# A minibinder on the helical face of pyrophosphatase

## The covered surface

The binder covered a mostly helical face of the target, pyrophosphatase. Aromatic side chains lay toward one end, glutamates and an exposed glycine ran along the middle, and loops bordered the site.

Target sequence: MTLNEMAEQIEAVANRYAQEINITRDDDWYVFKLQEELGELTQKFLMMSNRARQKGFSPEEIRRQFEDEVADTFSLVVLLARHFKVDLETAVDRKWFKYLKE

Starting binder, 91 residues: SDEYEDKLFNIVVAIVLGIQGGFPYEVVREHAKKMAKYIFEIEMKNKEVSEKAIKAIDKLFDKYSDEELKKMVKEGKLLDISDEVEEFFNQ

Here is the predicted structure of the unmutated complex.
Amino acid sequence: MTLNEMAEQIEAVANRYAQEINITRDDDWYVFKLQEELGELTQKFLMMSNRARQKGFSPEEIRRQFEDEVADTFSLVVLLARHFKVDLETAVDRKWFKYLKE
Amino acid sequence: SDEYEDKLFNIVVAIVLGIQGGFPYEVVREHAKKMAKYIFEIEMKNKEVSEKAIKAIDKLFDKYSDEELKKMVKEGKLLDISDEVEEFFNQ
């Protein structure tokens, strides 16, 4: 599955979510949601490293929750990029992959 | 309550990021309050909780000066800041 194909499916999920809770995803939504997901990722990291309450979850459950938050954070970056018409492959090639070419 | 406190933690992370990024104190304050409104009032449909969260954020910024918050963030006091906001929220 290409990055573009994945982005289309992530967008479809986000559209369904927005319809279900009756919200409009304006410019601010993408940034607020990304920050929220980063907070969630931070929580799972602190739980996984035993610096925060385990909330009755096993280490395996906490690890899975951490993986889910990584997926959520990635998906929000993809949604934000799509909304603002950022070509992620071009931007990553320009900013990151240039260091592979030397 | 755990749900609301988890959401408040996420807002505190955004506050810390704003301070680390060097944004003005009042910009960070207003961003955090908008984020609280978006999460609690707009998405969760709970205006009462949104107003409580906004009051808790305002109490944090009223208690600590710009320099005090910057120092707390530099010293890695994320959890202390989060505990204070949660305490204000539950008042």
């Amino acid at each position: 599955m290409t990055l573009n194909e994945m982005a289309e499916q992530i967008e479809a999920v986000a559209n369904r979510y927005a319809q279900e809770i009756n919200i409009t995803r304006d410019d601010d939504w993408y940034v607020f949601k990304l920050q929220e997901e980063l907070g969630e990722l931070t929580q799972k990291f602190l739980m996984m490293s035993n610096r925060a309450r385990q909330k009755g979850f096993s280490p395996e459950e906490i690890r899975r929750q951490f993986e889910d938050e990584v997926a959520d954070t990635f998906s929000l970056v993809v949604l934000l990029a799509r909304h603002f018409k950022v070509d992620l492959e071009t931007a990553v090639d320009r900013k990151w992959f240039k260091y592979l070419k030397e | 309550s755990d749900e609301y406190e988890d959401k408040l933690f996420n807002i505190v992370v955004a506050i810390v990021l704003g301070i680390q990024g060097g944004f003005p104190y009042e910009v960070v304050r207003e961003h955090a309050k908008k984020m609280a409104k978006y999460i609690f009032e707009i998405e969760m449909k709970n205006k009462e909780v949104s107003e409580k969260a906004i009051k808790a954020i305002d109490k944090l910024f009223d208690k600590y000066s710009d320099e005090e918050l910057k120092k707390m963030v530099k010293e890695g006091k994320l959890l202390d800041i989060s505990d204070e906001v949660e305490e204000f929220f539950n008042q």

The binder's first helix lay across target Gly39, Glu40, Thr42 and Gln43, while its second covered target Trp29 and Phe32. Both met target Gln35 and Glu36. All structures and binding effects here were predicted by a model, and none was measured. Each mutant was compared with the parent sequence, meaning the best binder up to that point.

## Contacts along the two binder helices

The mutant carrying p.Asp6Lys and p.Leu79Phe was predicted to weaken binding. Binder Asp6 had formed a salt bridge with target Lys55, so lysine may have turned attraction into repulsion. Binder Leu79 had only grazed target Leu46 and Arg51. The mutant had no reliable pose against which to check this explanation.

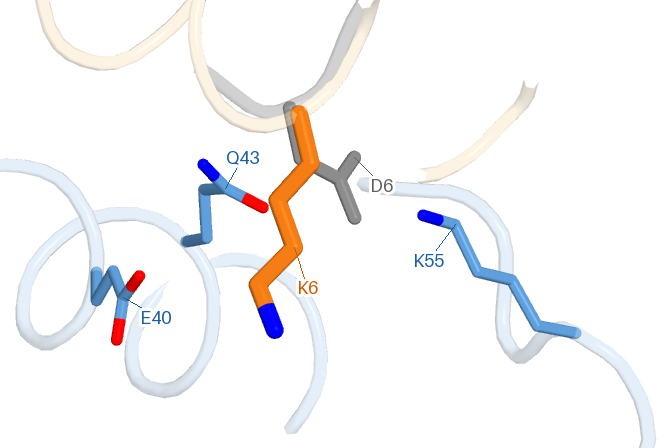
Binder swap p.Asp6Lys near target Glu40, Gln43 and Lys55, with the old side chain gray, the new one orange and target residues blue. Only one of the repeated predictions is pictured each time, with dashes for its possible hydrogen bonds; the text follows the consensus of the predictions, so the two can differ.

With p.Met35Val and p.Ile39Arg, the design was expected to be a much weaker binder. Binder Met35 had rested against target Phe32, Gln35 and Glu36, and binder Ile39 against that same glutamate. The new contacts could not be established, but short, branched valine may have lacked methionine's reach.

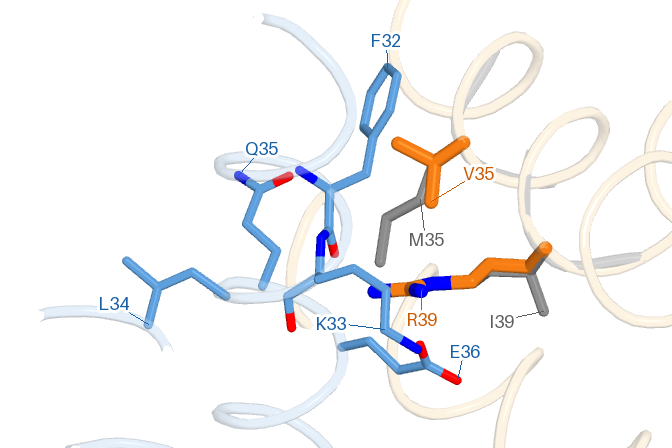
Swaps p.Met35Val and p.Ile39Arg, overlaid on the parent's pose, with target Phe32, Lys33, Gln35 and Glu36.

The pair p.Val13Leu and p.Met35Leu was inferior by the score. Binder Val13 had sat over target Gly39. Both swaps kept hydrophobic character, which suggested that shape also mattered at one position or both, although the mutant's placement was uncertain.

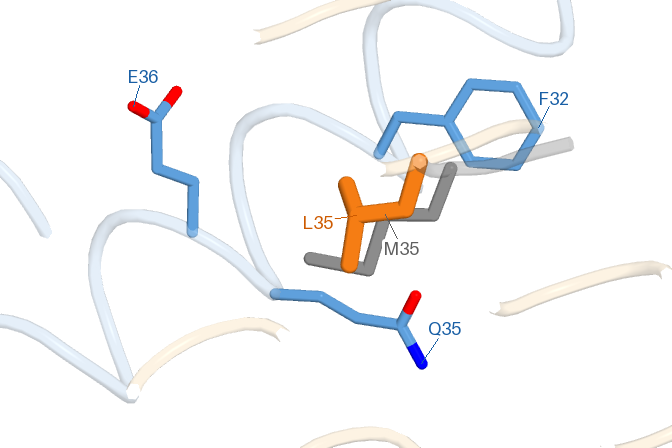
Swap p.Met35Leu beside target Phe32, Gln35 and Glu36.

Weaker binding was predicted for p.Phe9Tyr with p.His31Asp. Binder Phe9 had leaned on target Thr42 and Gln43, while binder His31 had touched target Phe32 and hydrogen-bonded to target Gln35. No dependable pose emerged, but aspartate could hardly have reproduced the histidine ring's packing.

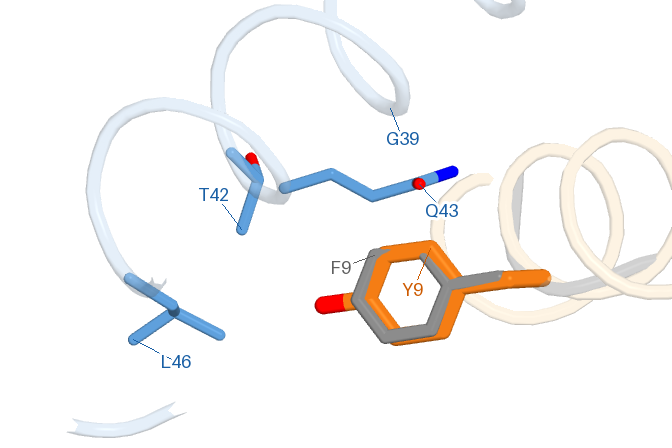
Swap p.Phe9Tyr with target Gly39, Thr42, Gln43 and Leu46.

Combining p.Glu5Gln and p.Tyr38Lys gave what was expected to be a weaker binder, with no settled pose. Binder Glu5 had made no lasting target contact. Binder Tyr38 had covered target Trp29 and Phe32 and hydrogen-bonded to target Asp26, so losing its ring and hydroxyl was the likelier cause.

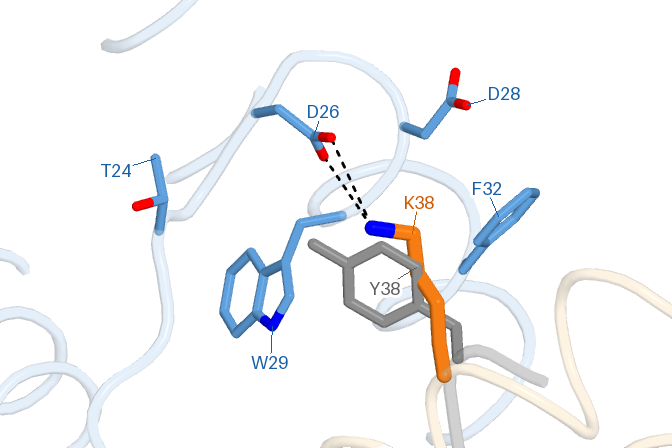
Swap p.Tyr38Lys among target Thr24, Asp26, Asp28, Trp29 and Phe32.

The swaps p.Phe9Leu and p.Lys34Glu were together predicted to weaken binding. Leucine removed the ring that had met target Thr42 and Gln43. Binder Lys34 had lain against target Phe32, and glutamate offered a shorter chain with opposite charge near an acidic surface. Without a trustworthy pose, either remained a possible cause.

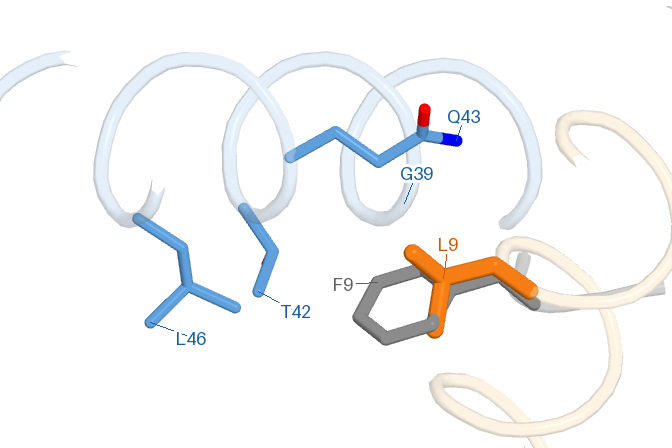
Swap p.Phe9Leu facing target Gly39, Thr42, Gln43 and Leu46.

A mutant with p.Phe9Asn and p.Ala14Val ranked as inferior by the score and could not be placed with confidence. Small, polar asparagine probably covered less of the target than phenylalanine had. Binder Ala14 had fitted against target Gln35, where valine may have been crowded.

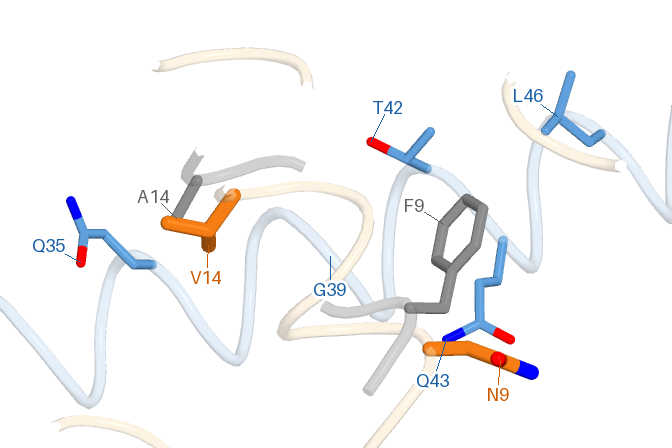
Swaps p.Phe9Asn and p.Ala14Val with target Gln35, Gly39, Thr42, Gln43 and Leu46.

## The Lys33 and Gln35 patches of the target

For p.Glu43Gln with p.Leu79Gln, the prediction was weaker binding. Binder Glu43 had paired with target Lys33, hydrogen-bonded to target Trp29 and touched target Ile21, while sitting near the like charge of target Glu36. Binder Leu79 was peripheral. Losing the salt bridge may have outweighed any relief from repulsion, though the new geometry was unresolved.

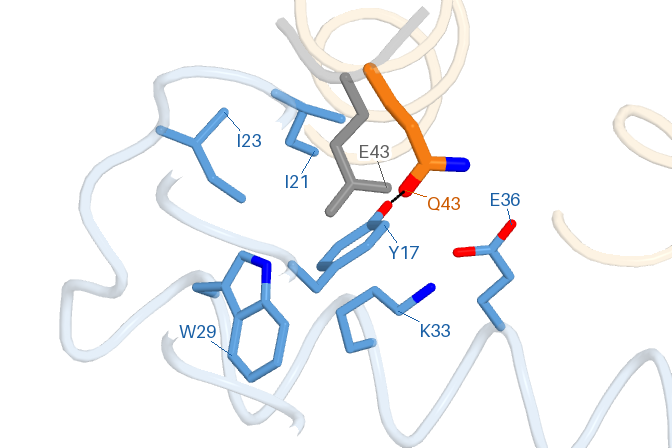
Swap p.Glu43Gln amid target Tyr17, Ile21, Ile23, Trp29, Lys33 and Glu36.

The p.Asp2Glu and p.Ala14Glu mutant was expected to bind more weakly. The first swap kept the charge of a residue that had merely brushed target Arg53. The second put a long, charged side chain where alanine had met target Gln35, a plausible misfit that no reliable pose could confirm.

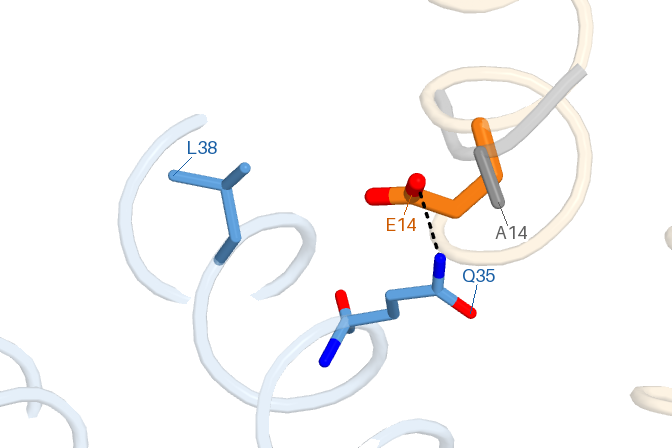
Swap p.Ala14Glu next to target Gln35 and Leu38.

Introducing p.Ala14Ser and p.Met35Gln left the design inferior by the score, its binding mode unclear. Both original residues had contacted target Gln35. Their replacements were similar in size but more polar, and may have been harder to bury.

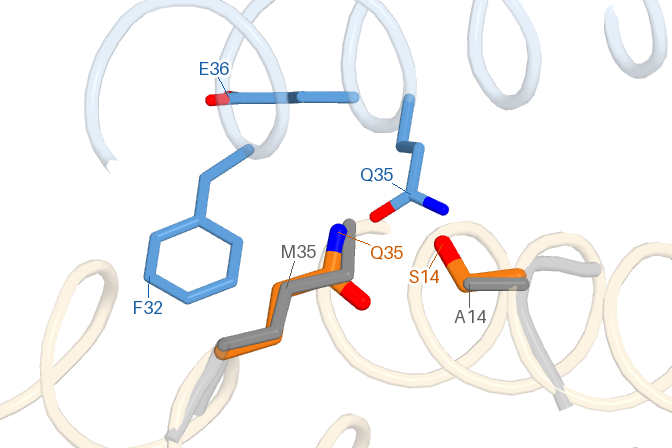
Swaps p.Met35Gln and p.Ala14Ser with target Phe32, Gln35 and Glu36.

Together, p.Glu5Asp and p.Ala14Asn were predicted to weaken binding, and the pose was again doubtful. Only the alanine had steadily touched the target. Valine, glutamate, serine and asparagine there had all accompanied losses, consistent with a snug site suited to a methyl group, although none was tried alone.

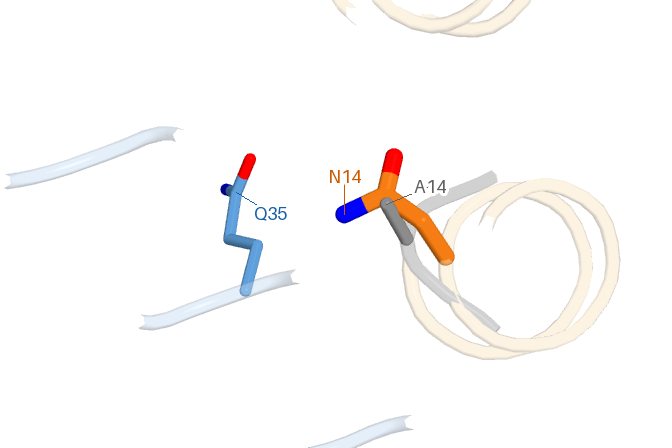
Swap p.Ala14Asn beside target Gln35.

## Around target Glu36 and Gly39

The mutant with p.Val13Thr and p.Ile39Arg was expected to be a weaker binder. Nonpolar contacts with target Gly39 and Glu36 were at stake. Arginine might in principle have paired with the glutamate, but neither mutant containing it yielded a convincing pose or a predicted gain.

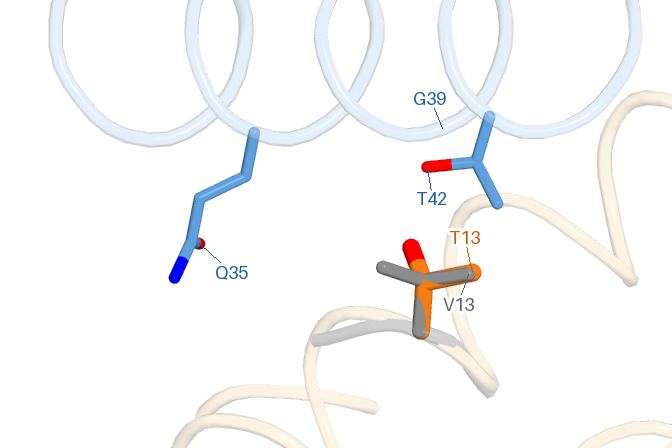
Swap p.Val13Thr with target Gln35, Gly39 and Thr42.

Pairing p.Phe9Tyr with p.Met35Ser was predicted to weaken binding sharply, and the interface could not be resolved. The same tyrosine had accompanied a smaller loss earlier. That pointed tentatively to serine, which was probably too short to replace methionine's packing on target Phe32, Gln35 and Glu36.

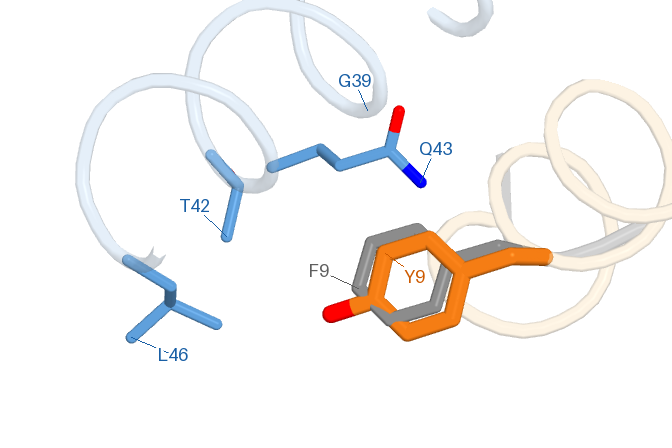
Swap p.Phe9Tyr near target Gly39, Thr42, Gln43 and Leu46.

The combination of p.Glu5Thr and p.Met35Pro was far inferior by the score and lacked a credible pose. Proline removed methionine's reach and may have distorted the second helix. At binder position 35, the short valine, serine and proline had all accompanied larger losses than leucine or glutamine.

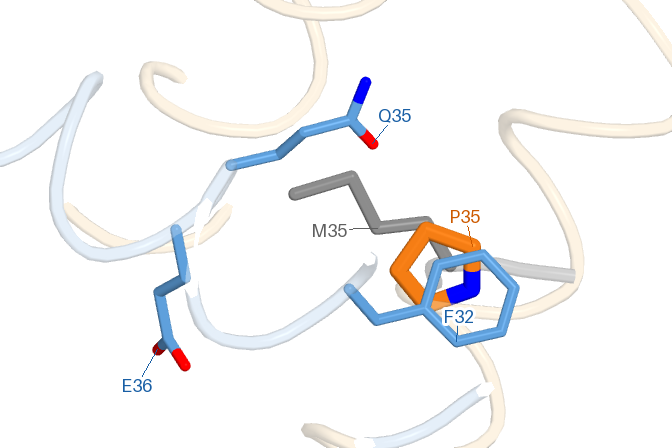
Swap p.Met35Pro, superimposed on the parent's pose, with target Phe32, Gln35 and Glu36.

The swaps p.Asn10Ser and p.Ile42Met were predicted to strengthen binding, and this mutant became the parent sequence. Binder Asn10 had hydrogen-bonded to target Glu40 and Gln43. Serine gave up those side-chain partners and bonded to the backbone of target Glu36 as well as Glu40. Binder Met42 lightly touched target Trp29, besides the target Ile23 that isoleucine had grazed.

Nearby, binder Lys7 gained packing on target Glu36 and a salt bridge to target Glu40, and binder Glu43 gained a hydrogen bond to target Tyr17. The backbone of binder Asp6 lost its bond to target Gln43. The smaller serine may have let the helices settle differently, but neither swap was isolated.

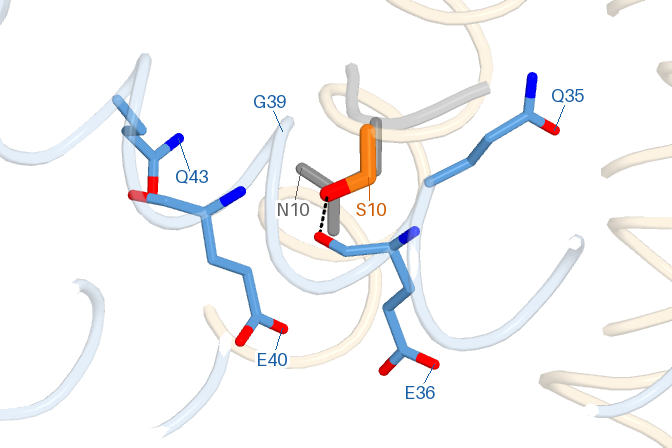
Swap p.Asn10Ser with target Gln35, Glu36, Gly39, Glu40 and Gln43.

Adding p.Val13His and p.Ile19Val produced what was expected to be a much stronger binder, and both were carried forward. Valine at binder position 13 had touched only target Gly39, whereas histidine also reached target Leu38 and Thr42 and hydrogen-bonded to the threonine. Binder Phe9 now met target Gly39, and binder Ser10 lost that contact.

Binder position 19 had no steady target contact before or after, making histidine the likelier contributor. Leucine and threonine at position 13 had appeared in poorer mutants, so combining a flat ring with a polar atom may have mattered more than size or polarity alone.

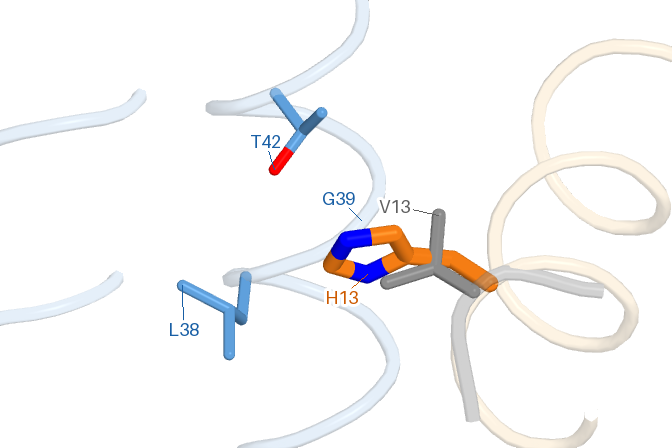
Swap p.Val13His against target Leu38, Gly39 and Thr42.

## The periphery and the ring contacts

With p.Phe23Leu and p.Glu86Val, the mutant was superior by the score and became the parent sequence. Binder position 23, in a loop, made no lasting target contact in either form. Valine at binder position 86 gave up a salt bridge to target Arg53 and gained no partner. The contacts did not explain the improvement.

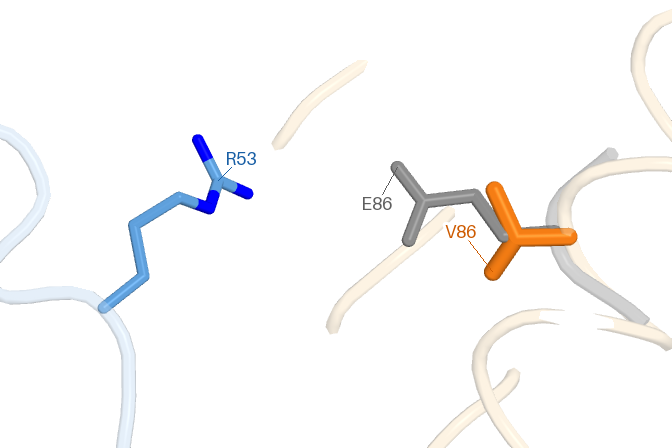
Swap p.Glu86Val with target Arg53.

The mutant bearing p.Phe9Tyr and p.His31Phe was predicted to bind far more weakly and was not kept. Binder Tyr9 retained contact with target Gln43 but lost target Gly39 and Thr42, perhaps because its hydroxyl displaced the ring. Binder Phe31 lay against target Phe32 and Gln35 but could not make histidine's hydrogen bond to the glutamine. Either change could have contributed.

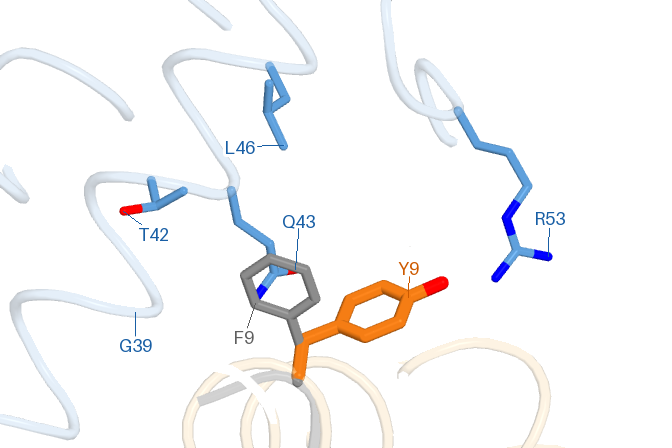
Swap p.Phe9Tyr with target Gly39, Thr42, Gln43, Leu46 and Arg53.

## What the target surface favored

The best design carried p.Asn10Ser, p.Val13His, p.Ile19Val, p.Phe23Leu, p.Ile42Met and p.Glu86Val. It was expected to be a much stronger binder than the starting design, and its interface was modelled with confidence.

Final binder: SDEYEDKLFSIVHAIVLGVQGGLPYEVVREHAKKMAKYIFEMEMKNKEVSEKAIKAIDKLFDKYSDEELKKMVKEGKLLDISDEVVEFFNQ

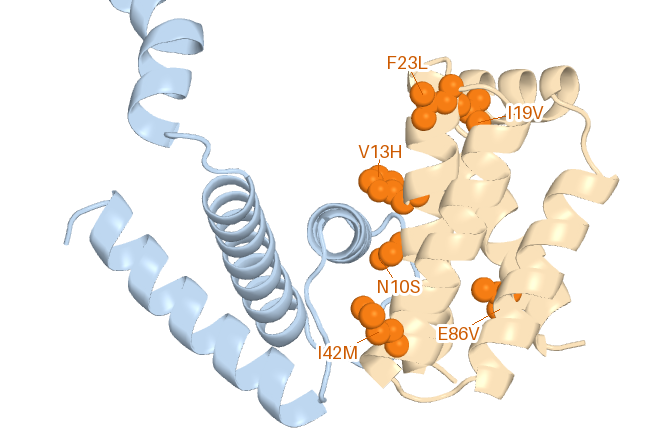
The final complex, with the target pale blue, the binder pale orange and side chains that differ from the start as orange spheres.

On the binder's first helix, the predictions favored a small hydrogen-bonding residue, Ser10, against the backbone of target Glu36 and Glu40. Two rings covered target Gly39 and Thr42: nonpolar Phe9, and His13 with its bond to the threonine. Binder Asp6 and Lys7 matched the charges of target Lys55 and the central glutamates, respectively.

On the second helix, they favored long, nonpolar Met35, together with His31 and Tyr38, around target Phe32. Those two rings also hydrogen-bonded to target Gln35 and Asp26, respectively. Binder Ile39 and Met42 added packing on target Glu36 and on target Ile23 and Trp29, while binder Lys34 and Glu43 paired with target Asp28 and Lys33.

Since every swap came with a partner, the cautions remained inferences. The predictions disfavored short side chains or proline at binder position 35, replacing Phe9 even with tyrosine, enlarging Ala14, arginine at position 39, and removing the matched charges or hydrogen-bonding rings at the core of the interface.